Scientist: The target is a prophage protein from Lactobacillaceae.

Target sequence: MYVKKKVEVNQLNFLVSEKVTSFTQTVDDTNYNVQTDGLGHKIIPAGTVYPTNDAKAIGVTYNEVDVTEGKQPVAVIQEGWLLGQHLPVAPSADAIKAMTTIHFKDIADLSTGTSGGQTGG

Starting binder: SNEDEVLRGVSEEDRRFILRAVEVIMEYGEEDESDRELVRWVLREISKDYGKRRAIRILLELGRIYYRENPSPRARRALRILKRVLREAQ

The predicted pose of the binder on its target:
């Protein structure tokens, strides 16, 4: 068995497809998911549930953004197919419910906290 | 090999979409509605530019190739779901 294709898929991202609908929003260094990179920059990773990981969620960020200098534009996915287990922070149940046009292929794993995408009978 | 033949005349951008989508279908094959919904959505997207008959053939052939190259109980179940959804769409 030759497994080279699996490695390429697993590296890429949380997107099933680039066929998503996104809108520009703003974000700054007060965002809950700001990370400091190796150069001391304040970064919000791609795949961040926006604006918060709760019932107010409207989408998932498409691109990472450097907010060190303050408020910046970010593309927020509001419709598309995603792999929830590949997001930097797992979407909460309330966020998943709020984002009705985002389809998670592995939603059952998110609900139970198990990896691998298995669903219960 | 067989992938190039199956995807003859398909743009490079669409090849990336189709191959990624098949890999997700086959690797994340769970027995729930999301599996069937994803297959239907992918079929519609391919059909827009290549027609439904060609889109079904592409997905069937690529699913079989993927399983041959990466056999597993999950991939076997995913292939069964793929075949069922595509047959229902015919």
């Amino acid at each position: 068995m030759y497994v080279k294709k699996k490695v390429e898929v697993n590296q890429l991202n949380f997107l099933v497809s680039e066929k998503v609908t996104s809108f520009t929003q703003t974000v700054d260094d007060t965002n809950y998911n700001v990370q400091t990179d190796g150069l001391g920059h304040k970064i919000i990773p791609a795949g961040t549930v926006y604006p918060t990981n709760d019932a107010k969620a409207i989408g998932v960020t498409y691109n990472e953004v450097d907010v060190t200098e303050g408020k910046q534009p970010v593309a927020v996915i509001q419709e598309g197919w995603l792999l929830g287990q590949h997001l930097p922070v797992a979407p909460s149940a309330d966020a998943i419910k709020a984002m009705t046009t985002i389809h998670f292929k592995d939603i059952a794993d998110l609900s139970t906290g198990t990896s691998g995408g298995q669903t219960g009978g | 090999s067989n992938e190039d033949e199956v995807l003859r005349g398909v743009s490079e951008e669409d090849r990336r979409f189709i191959l990624r989508a098949v890999e997700v279908i086959m690797e994340y094959g769970e027995e729930d509605e999301s599996d069937r919904e994803l297959v239907r959505w992918v079929l519609r997207e391919i059909s827009k530019d290549y027609g439904k008959r060609r889109a079904i053939r592409i997905l069937l052939e690529l699913g079989r190739i993927y399983y041959r190259e990466n056999p597993s109980p999950r991939a076997r179940r995913a292939l069964r779901i793929l075949k069922r959804v595509l047959r229902e769409a015919q």

Colleague: All structures and shifts in binding here are computed predictions, unconfirmed by measurement.

Scientist: What do E3L, S34E and P73K do to the starting binder?

Colleague: The design ranks worse, so the start remains our reference. Positions 3 and 73 make no lasting target contact before or after. S34 grazes the target's W81, F104 and K105, whereas E34 grazes W81 and H103. The binder also shifts, bringing its E30 near target D109, where repulsion may contribute.

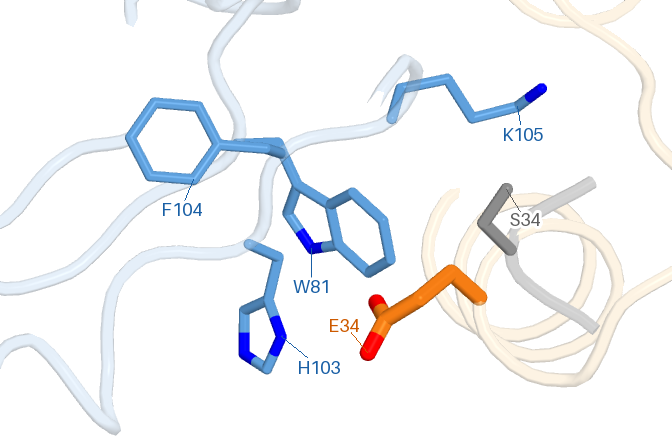
S34E beside target W81, H103, F104 and K105, with the old side chain gray, the new one orange and target residues blue. Only one of the repeated predictions is pictured each time, with dashes for its possible hydrogen bonds; the discussion ignores those that don't recur across predictions.

Scientist: What about S34E with V24I?

Colleague: Computed binding goes down sharply. V24, in helix 2, rests against target V16, but the variant cannot be placed reliably. Isoleucine's extra carbon may crowd that spot, though S34E could share the blame.

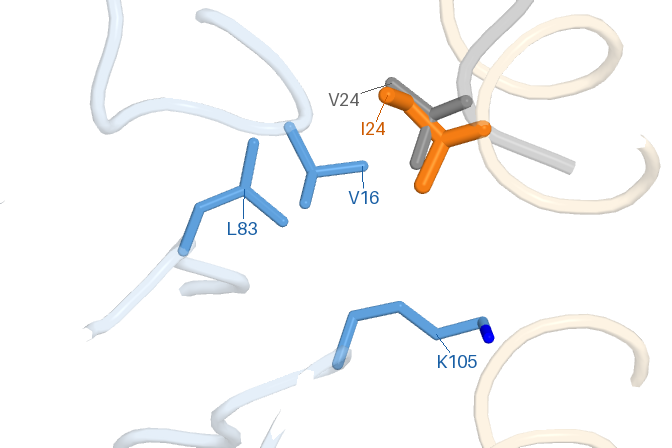
V24I with target V16, L83 and K105.

Scientist: And E69Y with R74L?

Colleague: That pair is predicted to be harmful. Y69 gains a contact with target M1, position 74 still has no stable partner, and the binder moves so that its Y28 meets target D106. These added contacts don't explain the decline.

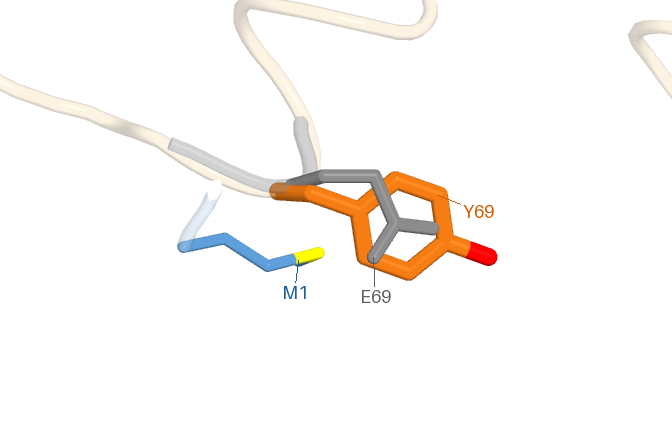
E69Y near target M1, with the old binder superimposed on the new pose.

Scientist: How does the step with E30W, D32E and E45D fare?

Colleague: It ranks far better and becomes the reference. In helix 3, D45 keeps E45's packing against target K19 and adds a salt bridge, perhaps because the shorter acid positions its charge better. Position 30 trades a glancing contact with target K105 for one with D109, while 32 stays unengaged. As the binder shifts, its V24 gains target L83 and its E31 gains target I107. However, binder Y28 loses a hydrogen bond to target H86, and binder R74 approaches the target's like-charged K105. No single change can claim the gain.

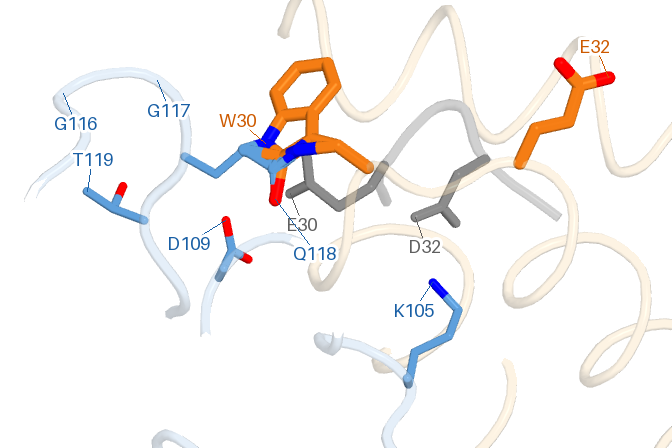
E30W and D32E with target residues including K105 and D109.

Scientist: From that reference, what do I25V and L38M do?

Colleague: They are predicted to be very harmful. Binder I25 only brushes target K105, but L38 nestles against the target's V16, W81 and K105. The variant has no dependable pose; flexible methionine may fill that space less well than branched leucine.

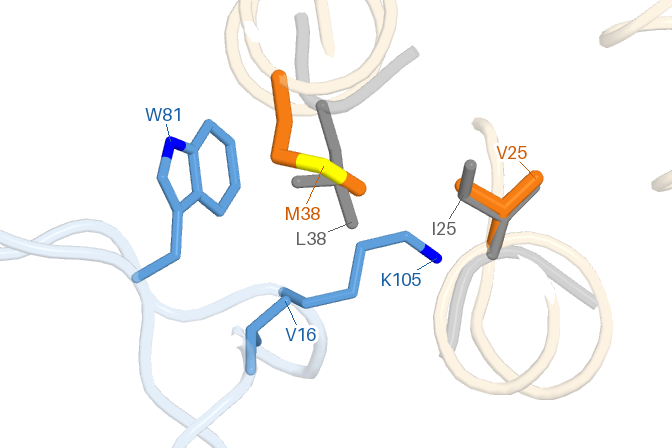
L38M and I25V overlaid on the earlier pose, with target V16, W81 and K105.

Scientist: What about V24L, D35L and E37D?

Colleague: Computed binding goes down steeply, and the placement becomes uncertain. Leucine cannot keep D35's salt bridge to target K105. The other changes enlarge a side chain lying against target V16, L83 and K105 and shorten one lying against target W81, so any of them could matter.

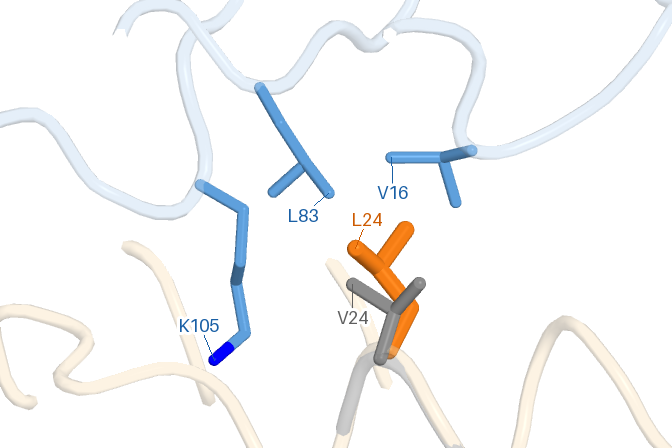
V24L overlaid on the earlier pose, with target V16, L83 and K105.

Scientist: And G29L, W30E and D45E?

Colleague: This ranks far worse, with no trustworthy pose. It reverses two earlier changes, including the aspartate that bridges to target K19. G29 only skims target K105, D106 and D109, but glycine may allow a loop shape that leucine resists.

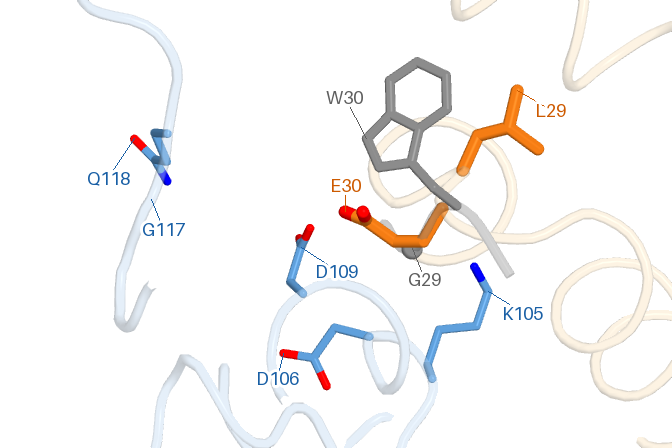
W30E and G29L with target residues including K105, D106 and D109.

Scientist: What happens with R20Q and E27F?

Colleague: The pair is predicted to be strongly harmful, leaving the binder's position unresolved. E27 has no regular partner, but R20 hydrogen-bonds to the target backbone at N13 and L15. Glutamine is shorter and has fewer donors, so it may fail to span them.

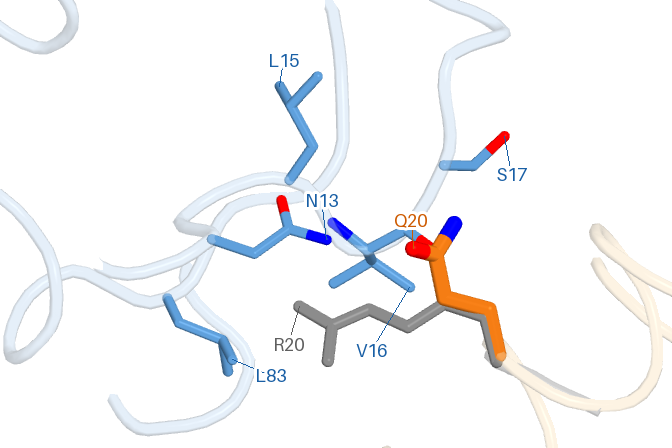
R20Q overlaid on the earlier pose, near target N13, L15 and V16.

Scientist: How about F17A, W30F and S34E?

Colleague: They rank far worse, and no reliable complex emerges. Alanine removes the ring lying against target S17 and K19. W30 and S34 touch the target only lightly, although glutamate at 34 again accompanies a loss.

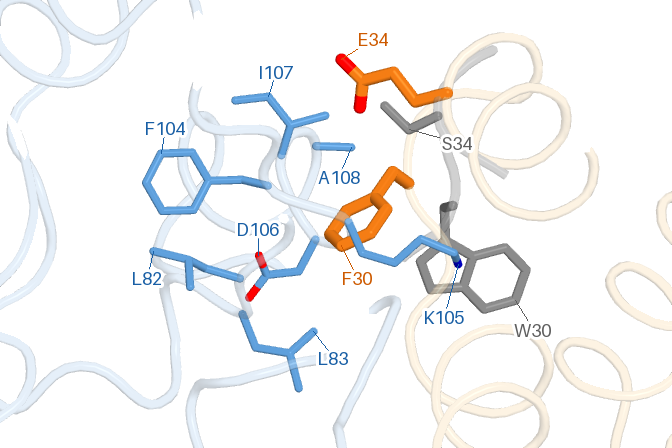
W30F and S34E overlaid on the earlier pose, near target F104, K105, D106 and I107.

Scientist: And F17M with S34N?

Colleague: Computed binding goes up, making this the reference. Where serine made only glancing contacts, N34 sits against target W81 and I107 and hydrogen-bonds to the backbone of F104 and K105. An amide can both donate and accept hydrogen bonds, which suits exposed backbone. M17 keeps target K19 but loses S17, and binder E31 loses its packing on target I107. N34 looks the likelier cause, though it isn't tested alone.

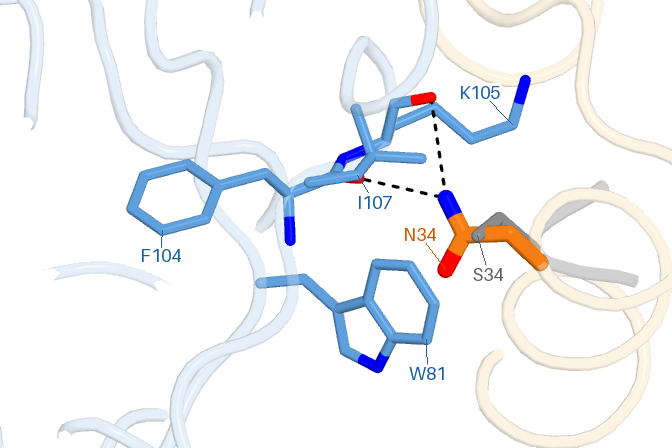
S34N with target W81, F104, K105 and I107.

Scientist: Building on that, what do E31R, E37Q and L38R do?

Colleague: They are predicted to be very harmful, and the pose is unsettled. E31 merely brushes target I107 and A108, while E37 leans on target W81. L38R puts a positive charge where leucine met target V16, W81 and K105, plausibly spoiling the packing and repelling the lysine.

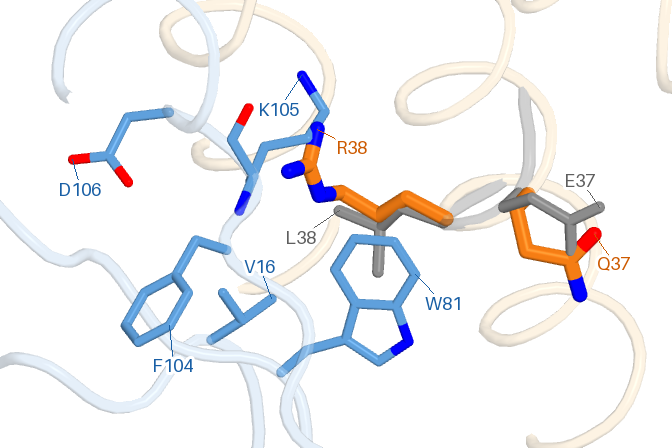
L38R and E37Q overlaid on the earlier pose, near target V16, W81 and K105.

Scientist: What about V24E, N34V and R74Y?

Colleague: The design ranks far worse and cannot be docked with confidence. Glutamate brings charge to V24's largely nonpolar site, and valine lacks the amide that lets N34 bond to the target backbone. R74 has no persistent contact to lose.

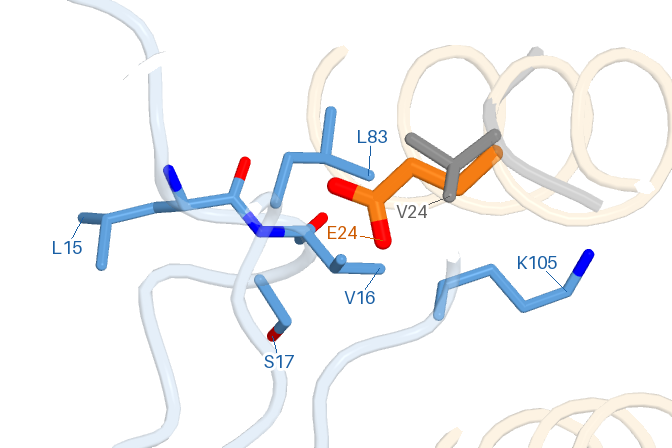
V24E overlaid on the earlier pose, near target V16, L83 and K105.

Scientist: And R20Q, V24F and D45K?

Colleague: Computed binding goes down a long way, with no clear pose. Lysine replaces D45's attraction to target K19 with likely repulsion. Phenylalanine may overfill valine's site, and R20's backbone bonds are again at risk.

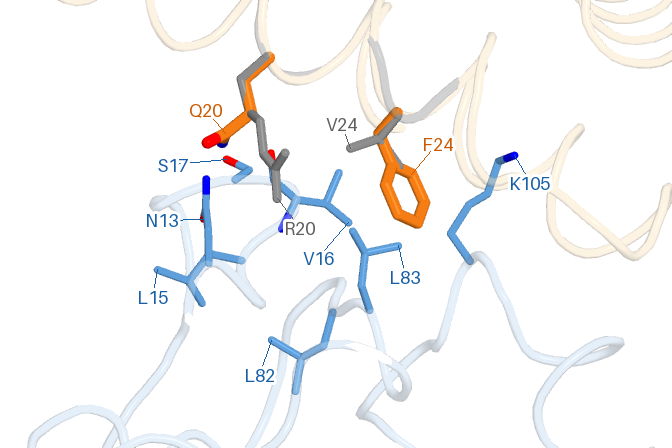
V24F and R20Q overlaid on the earlier pose, near target N13, L15, V16 and L83.

Scientist: How do R16Y, V24H and N34S fare?

Colleague: They rank far worse, and the new contacts cannot be read reliably. R16 only grazes target E18. Histidine is bulkier and more polar than V24, while returning to serine probably gives up N34's hydrogen bonds.

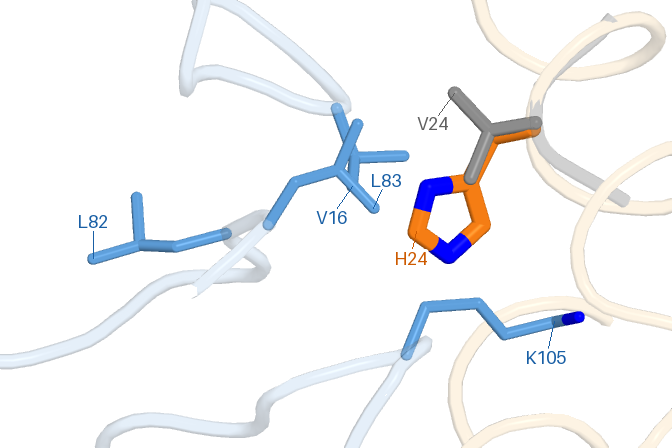
V24H overlaid on the earlier pose, near target V16, L83 and K105.

Scientist: What about R20I, E31K and D45G?

Colleague: This step is predicted to be severely harmful, without a credible pose. Isoleucine cannot supply R20's hydrogen bonds to target N13 and L15, and glycine removes the salt bridge to target K19. E31K also reverses a charge at the edge of the interface.

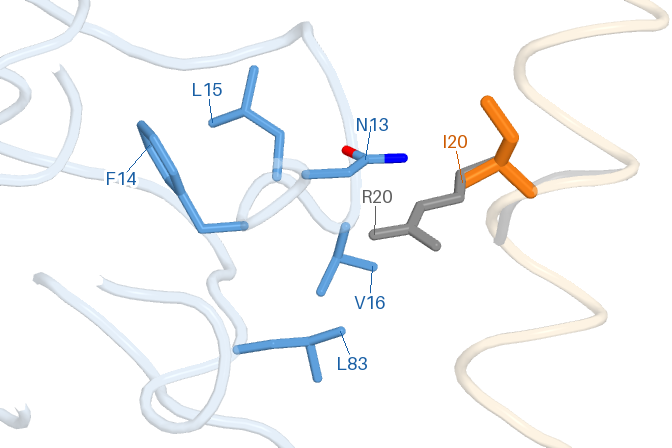
R20I overlaid on the earlier pose, near target N13, F14 and L15.

Scientist: And R16E, V24I and N34E?

Colleague: Computed binding goes down heavily, and the binder finds no convincing placement. Besides reversing the peripheral R16's charge, this repeats the earlier pairing of I24 with E34. Charged glutamate cannot donate hydrogen bonds as asparagine does, so it may suit the target backbone poorly.

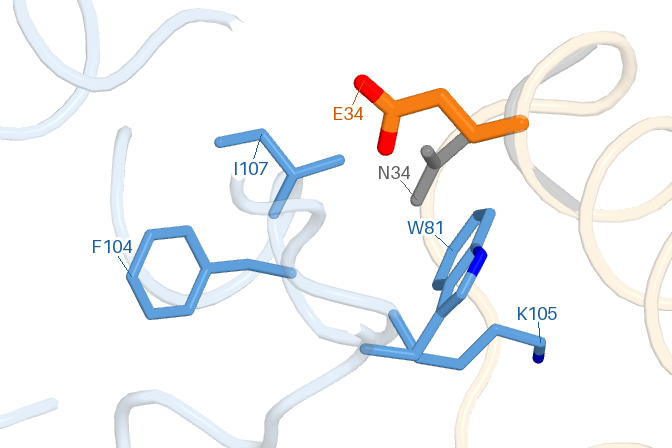
N34E overlaid on the earlier pose, with target W81, F104, K105 and I107.

Scientist: What do V24D and W41F do?

Colleague: They rank far worse, leaving the pose in doubt. Burying aspartate against target V16 and L83 is probably costly. W41 spans target S17, K19 and W81, which a smaller ring may not cover.

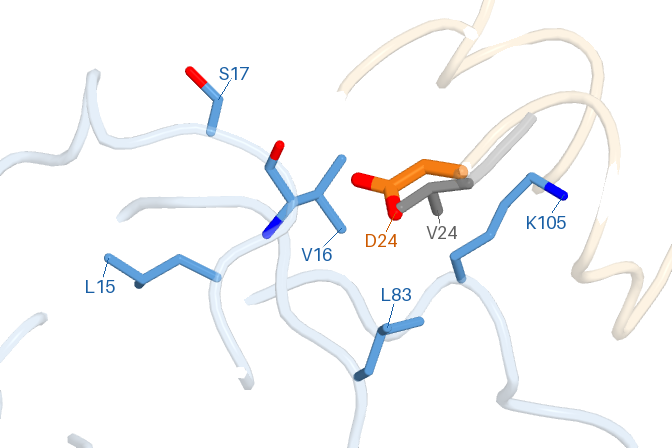
V24D overlaid on the earlier pose, near target V16, L83 and K105.

Scientist: How about R20V, I25N and R74K?

Colleague: They are predicted to be very harmful. V20 rests on target V16, but the hydrogen bonds to N13 and L15 vanish. N25 meets target K105 more fully than isoleucine did, and K74 newly brushes target D109. The binder shifts, losing Y28's packing on target H86 and D35's on target K105. The new contacts apparently don't repay those losses.

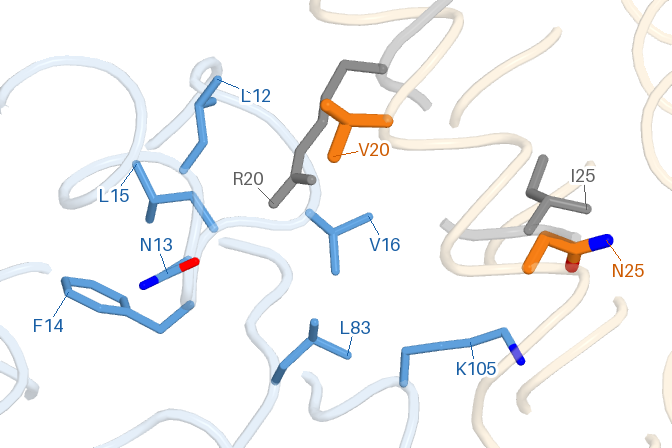
R20V and I25N with target residues including N13, L15, V16 and K105.

Scientist: Which design is best overall?

Colleague: The one carrying F17M, E30W, D32E, S34N and E45D. It ranks far better than the start, and its interface is confidently predicted.

Final binder: SNEDEVLRGVSEEDRRMILRAVEVIMEYGWEEENDRELVRWVLRDISKDYGKRRAIRILLELGRIYYRENPSPRARRALRILKRVLREAQ

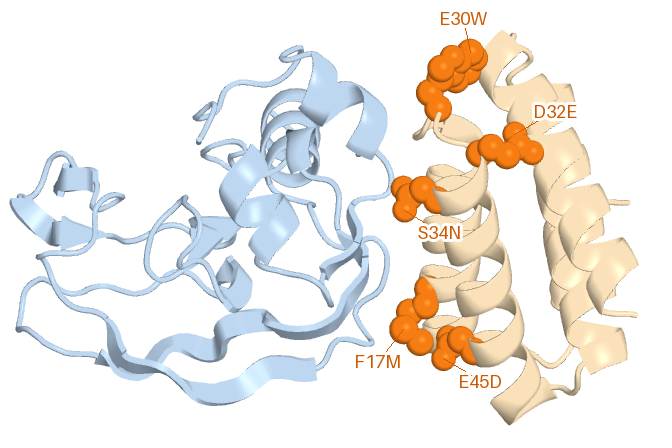
The final complex, with the target pale blue, the binder pale orange and side chains that differ from the start as orange spheres.

Scientist: So what does this target want from a binder?

Colleague: The predictions favor nonpolar packing supported by well-placed polar groups. Compact V24 and branched L38 together cover the target's V16, W81, L83 and K105. The broad ring of W41 spans target S17, K19 and W81, and M17 also meets that lysine. Binder Y28 lies against target L83 and H86, hydrogen-bonding to H86 and, through backbone, to K105.

They also favor a long donor, R20, for the target backbone at N13 and L15, and a short amide, N34, for that at F104 and K105. The binder's short acids D35 and D45 pair with target K105 and K19 respectively, while its E37 rests on target W81.

The predictions disfavor extra bulk or charge at binder position 24, glutamate at 34, replacing R20 or L38, and removing either salt bridge. Every step combines changes, so these single-position preferences remain inferences, best supported where the pattern recurs, as at 20, 24 and 34.